Engineer: What stands out on this target surface is an arginine on a helix, a positive charge beside small and greasy neighbours. The target is a PAS domain-containing protein from Bacillales, and the binder is a nanobody, numbered sequentially along the chain shown.

Target sequence: MVDIKLTCVPLRSGEQTIGGLVTLERLERPMHIISVFSTDGVFTYISPTVTPLLGYLPEEVIGKPSAAFNHPDEIMQLVEFRGLSYIERDSVRFIGRVRHKNGEYRLYETTSEYVRDESGEIVQTICIGRDITGLRQAEGR

Starting nanobody: QVQLVESGGGLVQAGGSLRLSCAASGFTDSDHSGYWYRQAPGKEREWVAAINGDSDLEEYADSVKGRFTISRDNAKNTVYLQMNSLKPEDTAVYYCYVVDTGEYWGQGTQVTVSA

Backbone model:
């Protein structure tokens, strides 16, 4: 028997709701972290799976930039990566180290999709991240 | 408003030492992480050291491990970088960087290591 969590997150342009995100997640074996970023690059939503996976409560994450949780050596690359987001792309993928609350780093593959308003301007970014530390260790001899 | 003021740079002979300071204002006294980056002429800015505001975790780039030590004094809201056994390759502008609810950079301080 598998417990499943359904999460609904409104997608907004300013104060206007333009859609919704619905996720289904297994509670016993969390696999992914779902997050949403504002145009300022701060977390506006993060799924409860962040707690079993990285040790943070969601409220410790909301309102902070992603740089607060990335390995310092990768921050400059991340800034460049975000700067490219104003170029017309549907989605992008980034692989980087994310710091667990206990101080250990986990390698995460994060796929980001842009939410655009009617004029085509990016108003939010939806991210799905998964821990690939085990896969990368098996591959990267 | 948030301000970062770096000091302690200068000219030193190889094998010498310097201590950089980054005094922060406009923050609360907790939760922010402190970082040092450097940029040598003609190169991209690179990370040097980090200290986490929530723990005692200190991290260093491989090129400076064993020679540099990052620390903080919460009472002064200041992050330090102790730089020992300096090499000409350490010559760069050193930048303080702080993250809490935003990302903030200092103005930079020049470190020059002569052979």

Engineer: How does this template engage the site?

Analyst: That arginine is Arg82, and in the model the nanobody's Glu103, in CDR3, forms a salt bridge with it while also resting against target Pro65 and Ala67. Beside it, Val99 sits against Pro65, Ala67 and Ala68, and Tyr97 covers Ile75. Framework Trp47 lies over His71, Pro72 and Asp73, and Tyr35 in CDR1 also meets Pro72. In CDR2, Glu59 hydrogen-bonds to Tyr105. All of this is computed: no binding measurement supports the structures or the rankings, which are predictions only.

Engineer: Start with CDR3, Gly102→Ser. What does that small addition do?

Analyst: It ranks far worse, so the template stays. Gly102 only grazes target Pro65, and with serine the model no longer settles on a reliable placement. Glycine's lack of a side chain may matter here, for space or for loop flexibility.

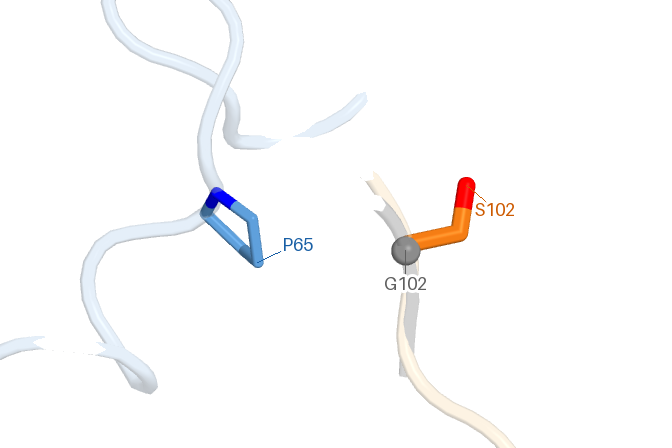
Gly102→Ser near target Pro65, variant laid onto the earlier pose, with the old side chain gray, the new one orange and the target's residues blue. The close-ups each come from a single predicted structure, whose polar contacts are dashed; the text counts only contacts that most of the models share.

Engineer: Next, a CDR2 pair: Asn52→Gly with Glu59→Arg.

Analyst: The pair is disfavored by the calculation, and the template is kept. Asn52 has a light contact with target Arg99, while Glu59 hydrogen-bonds to Tyr105 and lies against it. The variant gives no dependable pose. Swapping an acid for a base probably costs the Tyr105 contact, but the two substitutions are not separated.

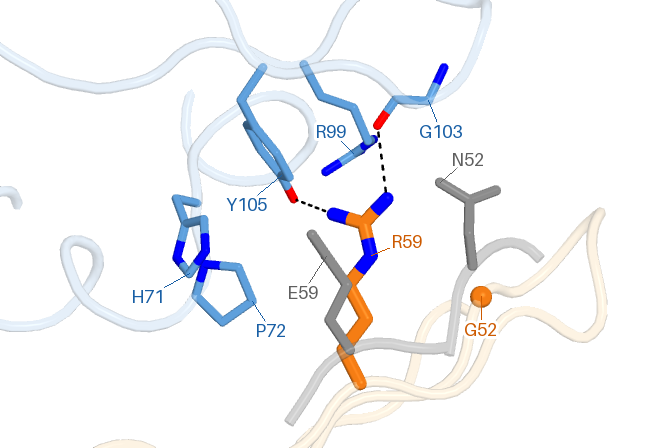
Asn52→Gly and Glu59→Arg, with target His71, Pro72, Arg99, Gly103 and Tyr105.

Engineer: Back in CDR3, what about Thr101→Tyr?

Analyst: Predicted affinity is lower, and the template holds. Thr101 lightly meets target Val42, Gly63 and Pro65. The tyrosine variant yields no trustworthy interface, perhaps because a large ring is hard to fit where a small side chain sat.

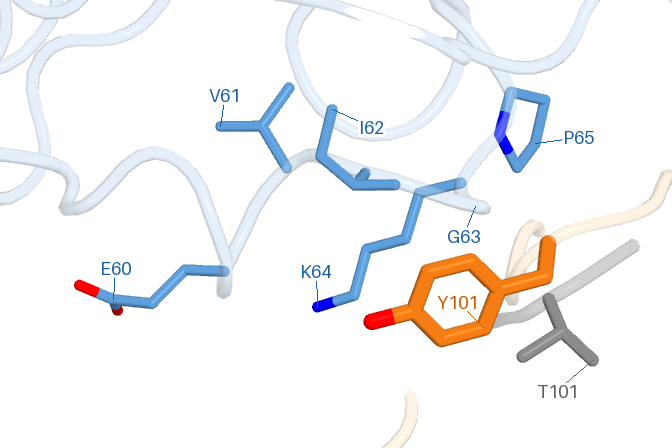
Thr101→Tyr, variant laid onto the earlier pose, with target residues Glu60 through Pro65.

Engineer: Val99→Ile, also in CDR3, adds a single carbon. Does it matter?

Analyst: Yes, the variant ranks worse and is set aside. Val99 nestles against target Pro65, Ala67 and Ala68, and the isoleucine version cannot be placed with confidence. Both side chains are greasy, so the likelier issue is size: there may be little spare room.

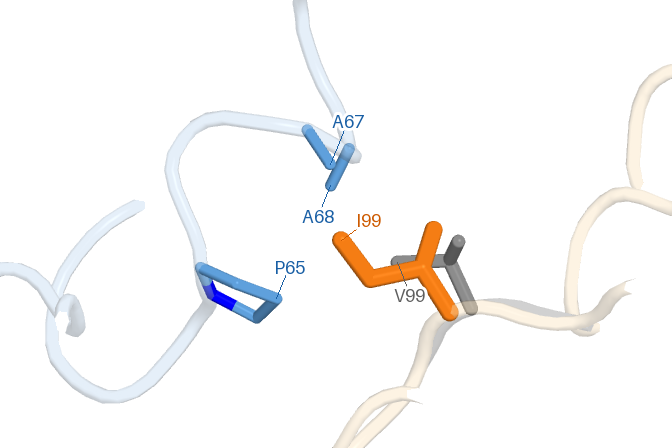
Val99→Ile, variant laid onto the earlier pose, with target Pro65, Ala67 and Ala68.

Engineer: Now three together, one per loop: Tyr35→Ser in CDR1, Glu59→Asp in CDR2 and Tyr97→Trp in CDR3.

Analyst: The modelled interface deteriorates badly, and the template is unchanged. Tyr35 covers target Pro72, Glu59 holds Tyr105, and Tyr97 covers Ile75; none of these contacts can be read reliably in the variant. Serine gives up an aromatic surface and aspartate is shorter than glutamate, so either could hurt, but the blame cannot be divided.

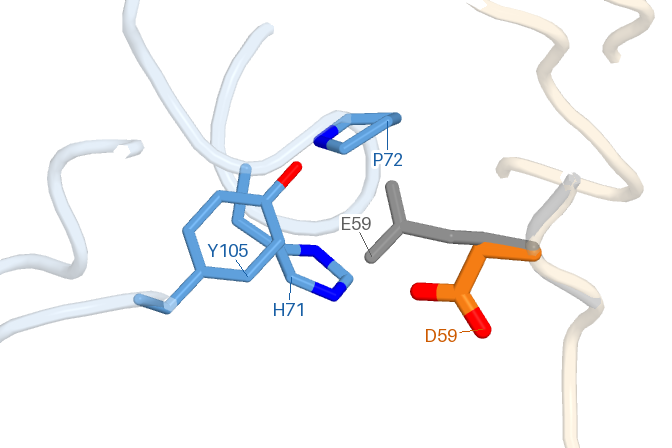
Glu59→Asp from the triple variant, laid onto the earlier pose, with target His71, Pro72 and Tyr105.

Engineer: What if the CDR3 acid facing Arg82 goes, with Glu103→Ala?

Analyst: By the score it is inferior, and the template remains. Glu103 pairs with target Arg82 and touches Pro65 and Ala67. Alanine has no charge to offer the arginine, which plausibly explains the loss, and the resulting pose is uncertain.

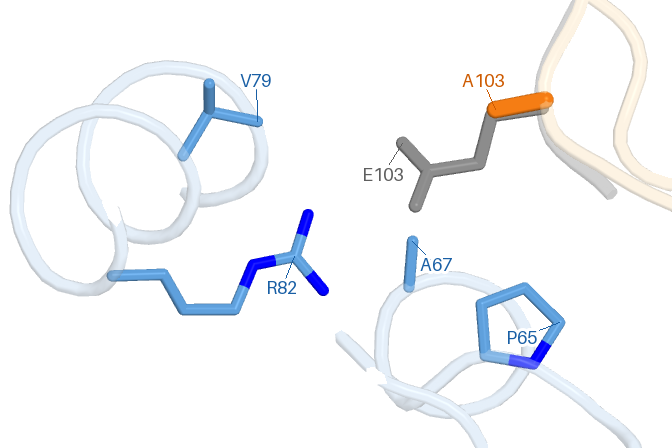
Glu103→Ala, variant laid onto the earlier pose, with target Pro65, Ala67, Val79 and Arg82.

Engineer: Gly102 again, this time Gly102→Arg.

Analyst: This variant ranks worse, leaving the template in place. The glycine's slight contact with target Pro65 gives way to a model without a convincing pose. As with serine, any side chain at this spot may be unwelcome.

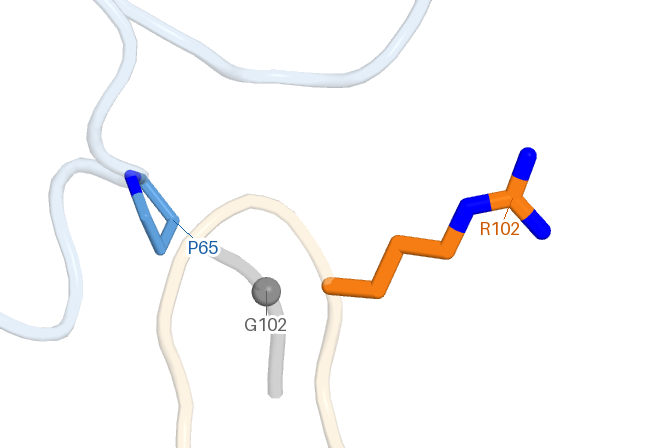
Gly102→Arg, variant laid onto the earlier pose, with target Pro65.

Engineer: Another triple: Ser33→Asn in CDR1, Asp56→Gly in CDR2 and Asp100→Thr in CDR3.

Analyst: Predicted affinity is far higher, and this variant becomes the template. Ser33 has no lasting target contact, whereas Asn33's side chain hydrogen-bonds to the backbone of target Ala68. Position 56 touches nothing steadily before or after, and position 100 keeps its faint contact with Lys64 and Pro65. The new hydrogen bond is a plausible contributor, since asparagine's polar side chain suits exposed backbone, but the gain belongs to the trio.

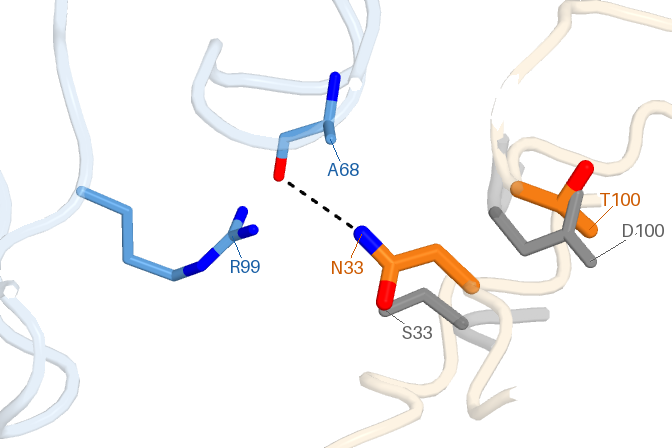
Ser33→Asn and Asp100→Thr, with target Ala68 and Arg99.

Engineer: On that new template, take two CDR3 substitutions: Thr100→Gly and Glu103→Thr.

Analyst: It ranks far worse, and the nanobody docks differently. Thr100 had brushed target Lys64 and Pro65; Gly100 now lies near Ile95, Leu107 and Ile132. Glu103 had bridged to Arg82, while Thr103 rests against Arg97. Threonine carries no charge for Arg82, so losing that anchor may contribute, though the pair is not separated. The template stands.

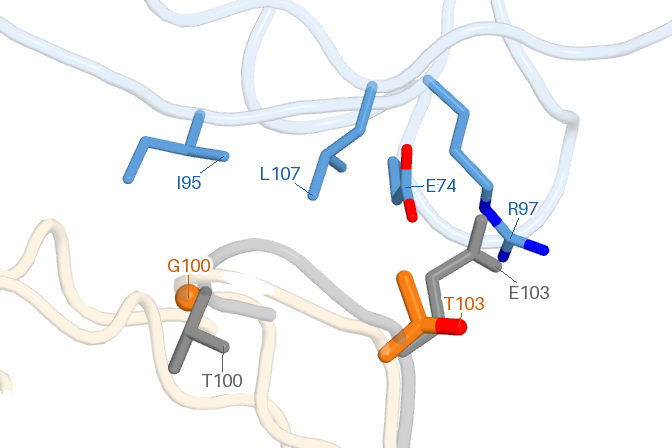
Thr100→Gly and Glu103→Thr, old binder laid onto the new pose, with target Glu74, Ile95, Arg97 and Leu107.

Engineer: And Gly34→Thr in CDR1?

Analyst: The calculation disfavors it, so it is not carried forward. Neither glycine nor threonine here has a steady target contact, but Glu103 loses its contact with target Ala67. The effect seems indirect, possibly because the bulkier residue disturbs the loops.

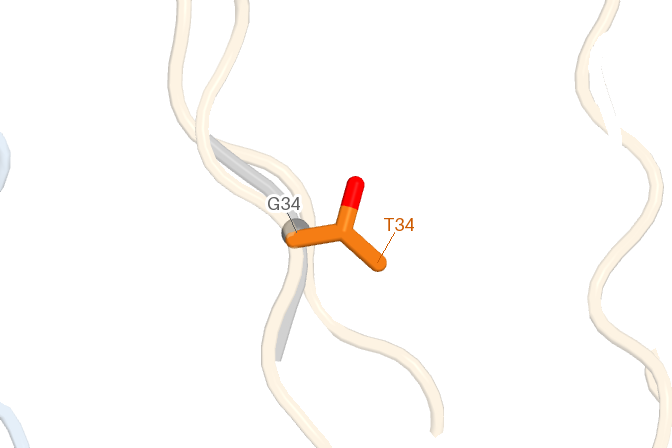
Gly34→Thr, with no target residue close enough to be drawn.

Engineer: Ser30→Asn, also in CDR1?

Analyst: It ranks level with the template, which is retained. Neither side chain steadily meets the target, consistent with a position that has little influence on the interface.

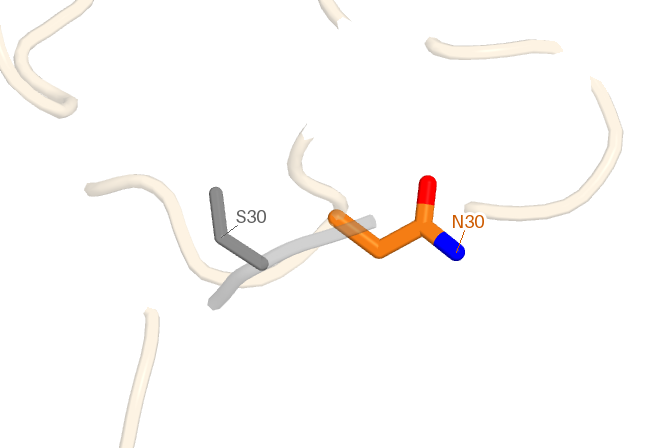
Ser30→Asn, with no target residue close enough to be drawn.

Engineer: Leu57→Ser in CDR2 together with Val99→Tyr in CDR3?

Analyst: The pair is far inferior by the score, and the template is untouched. Leu57 only skims target Gly103, while Val99 is well seated on Pro65, Ala67 and Ala68. The variant has no reliable pose. A tyrosine is much larger than valine, so crowding at position 99 is a reasonable suspicion, not a proven cause.

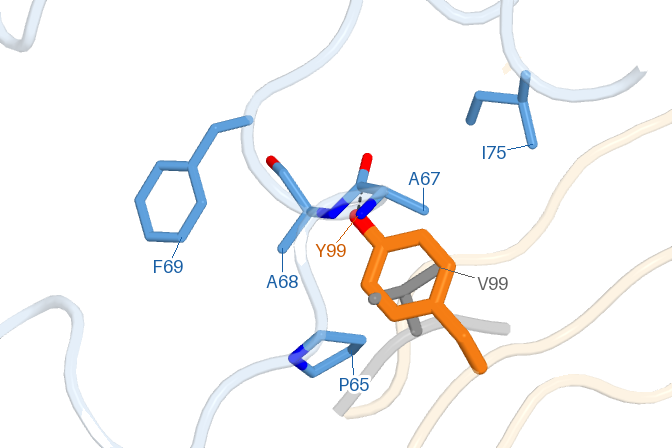
Val99→Tyr from the double variant, with target Pro65, Ala67, Ala68, Phe69 and Ile75.

Engineer: Asn52→Ser in CDR2, on its own?

Analyst: Predicted affinity is lower, and Asn52 stays. It has a light contact with target Arg99 that the shorter serine fails to keep, so reach may be what is missing.

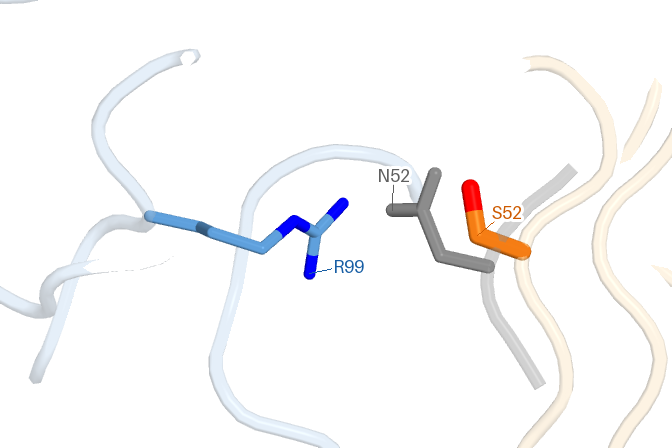
Asn52→Ser, with target Arg99.

Engineer: Two conservative CDR3 changes: Tyr97→Phe and Glu103→Asp.

Analyst: The variant ranks worse and the template survives. Phe97 still covers target Ile75, and Asp103 still pairs with Arg82. However, residue 103 trades Pro65 and Ala67 for Val79, and Val99 loses Ala68, while Thr101 gains Asp40. Aspartate's shorter side chain may pull the loop out of register, but the phenylalanine cannot be cleared.

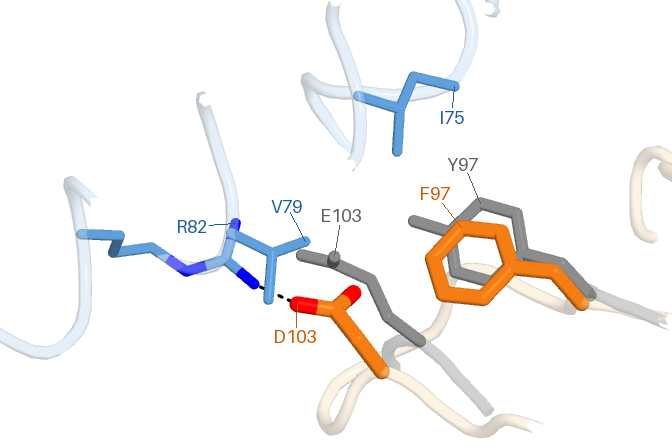
Tyr97→Phe and Glu103→Asp, old binder laid onto the new pose, with target Ile75, Val79 and Arg82.

Engineer: Thr100→Val in CDR3, nearly the same shape?

Analyst: The modelled interface deteriorates sharply, so Thr100 is kept. The faint contact with target Lys64 disappears, leaving only Pro65, and Glu103 also loses Pro65. Valine lacks threonine's hydroxyl, so polarity near the lysine may count for more than shape.

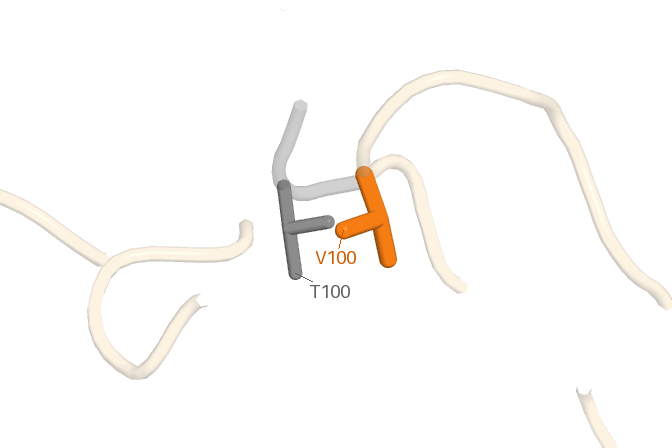
Thr100→Val, with no target residue close enough to be drawn.

Engineer: His32→Tyr in CDR1 with Thr101→Ser in CDR3?

Analyst: The pair is favored by the calculation and becomes the template. The contacts do not say why: residue 32 has no steady target contact before or after, and residue 101 keeps the same light touch on Val42, Gly63 and Pro65. Credit stays shared.

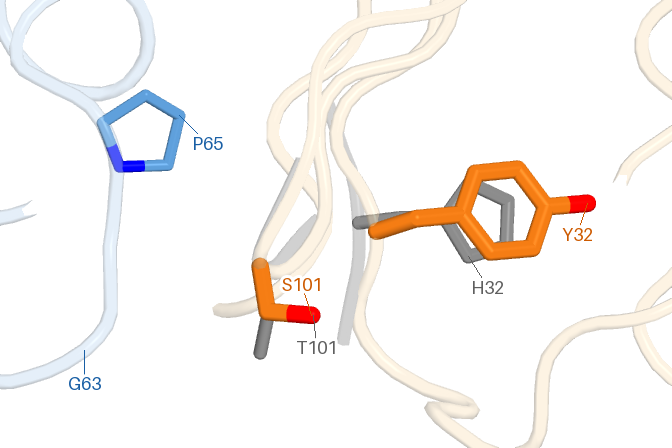
His32→Tyr and Thr101→Ser, with target Gly63 and Pro65.

Engineer: Position 52 once more, now Asn52→Phe.

Analyst: It ranks better and is the new template. The light contact with target Arg99 becomes a substantial one, at the price of Tyr37's contact with Met76. A broad aromatic face can lie well against an arginine side chain, which may explain the gain.

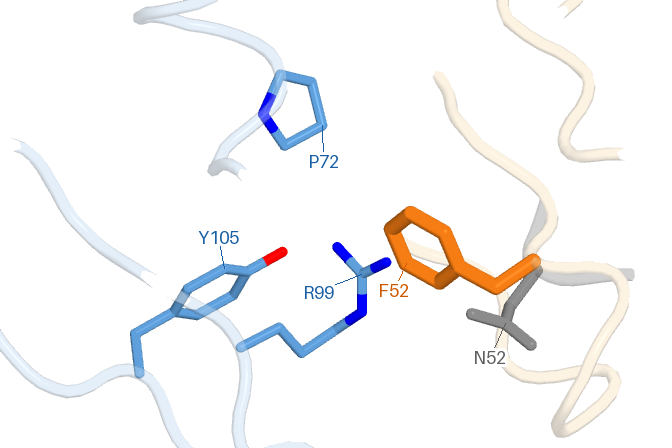
Asn52→Phe, with target Pro72, Arg99 and Tyr105.

Engineer: And Val99→Arg in CDR3?

Analyst: It is far inferior by the score, and the template stays. Arg99 of the nanobody still reaches target Pro65 and Ala67 but loses Ala68 and brings a like charge close to Arg82. Glu103 loses its salt bridge there and its contacts with Pro65 and Ala67, though Phe52 gains Pro72. Charge repulsion, added to bulk, is the likely problem.

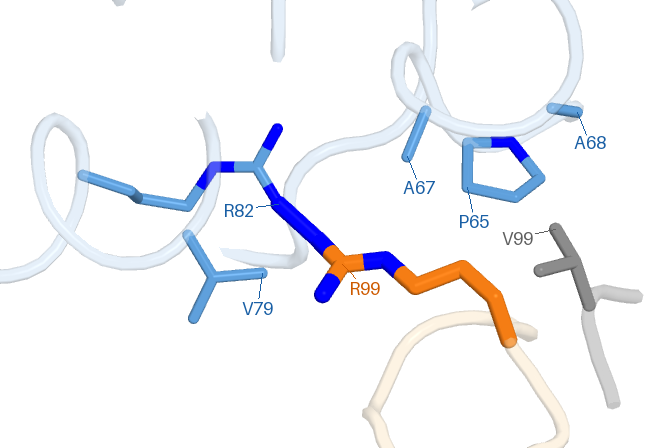
Val99→Arg, with target Pro65, Ala67, Ala68, Val79 and Arg82.

Engineer: Which design stands at the end?

Analyst: The one carrying Ser33→Asn, Asp56→Gly, Asp100→Thr, His32→Tyr, Thr101→Ser and Asn52→Phe. It ranks far better than the starting nanobody, and its modelled interface is confident.

Final nanobody: QVQLVESGGGLVQAGGSLRLSCAASGFTDSDYNGYWYRQAPGKEREWVAAIFGDSGLEEYADSVKGRFTISRDNAKNTVYLQMNSLKPEDTAVYYCYVVTSGEYWGQGTQVTVSA

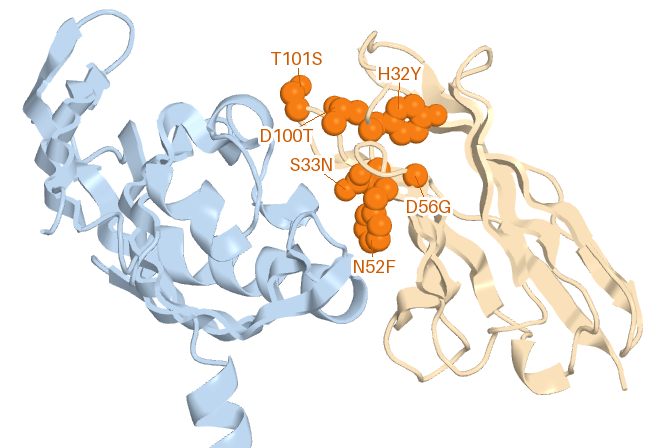
The whole final complex, target pale blue and binder pale orange, with the side chains that differ from the start shown as orange spheres.

Engineer: So what does this target want from a binder?

Analyst: The predictions favor an acid at position 103 to meet target Arg82, with glutamate preferred. Alanine alone ranks worse; threonine and aspartate also lose, though each comes with a second substitution. Next to it, position 99 wants a compact, uncharged, greasy side chain: isoleucine and arginine each rank worse alone, and tyrosine fails in a pair.

Engineer: And the rest of CDR3?

Analyst: Keep Gly102, since both replacements lose. Keep residue 101 small: tyrosine ranks worse, while serine is accepted alongside His32→Tyr. At position 100, threonine is favored over valine, which hints at a need for polarity. Tyr97 covers Ile75, but its replacements are tested only in combinations.

Engineer: What about the other loops?

Analyst: At position 52, an aromatic against target Arg99 is favored, and serine is not. Glu59 holds Tyr105 in the model, and both variants that change it rank worse, always with other substitutions. In CDR1, Asn33 offers a hydrogen bond to the backbone of Ala68, though its gain is shared; Gly34 is best left alone, and position 30 appears tolerant. Tyr35 and Trp47 supply aromatic cover for Pro72, but Tyr35 is changed only within a losing triple and Trp47 never. Above all, the predictions advise against bulk or positive charge where CDR3 meets Arg82 and its small neighbours.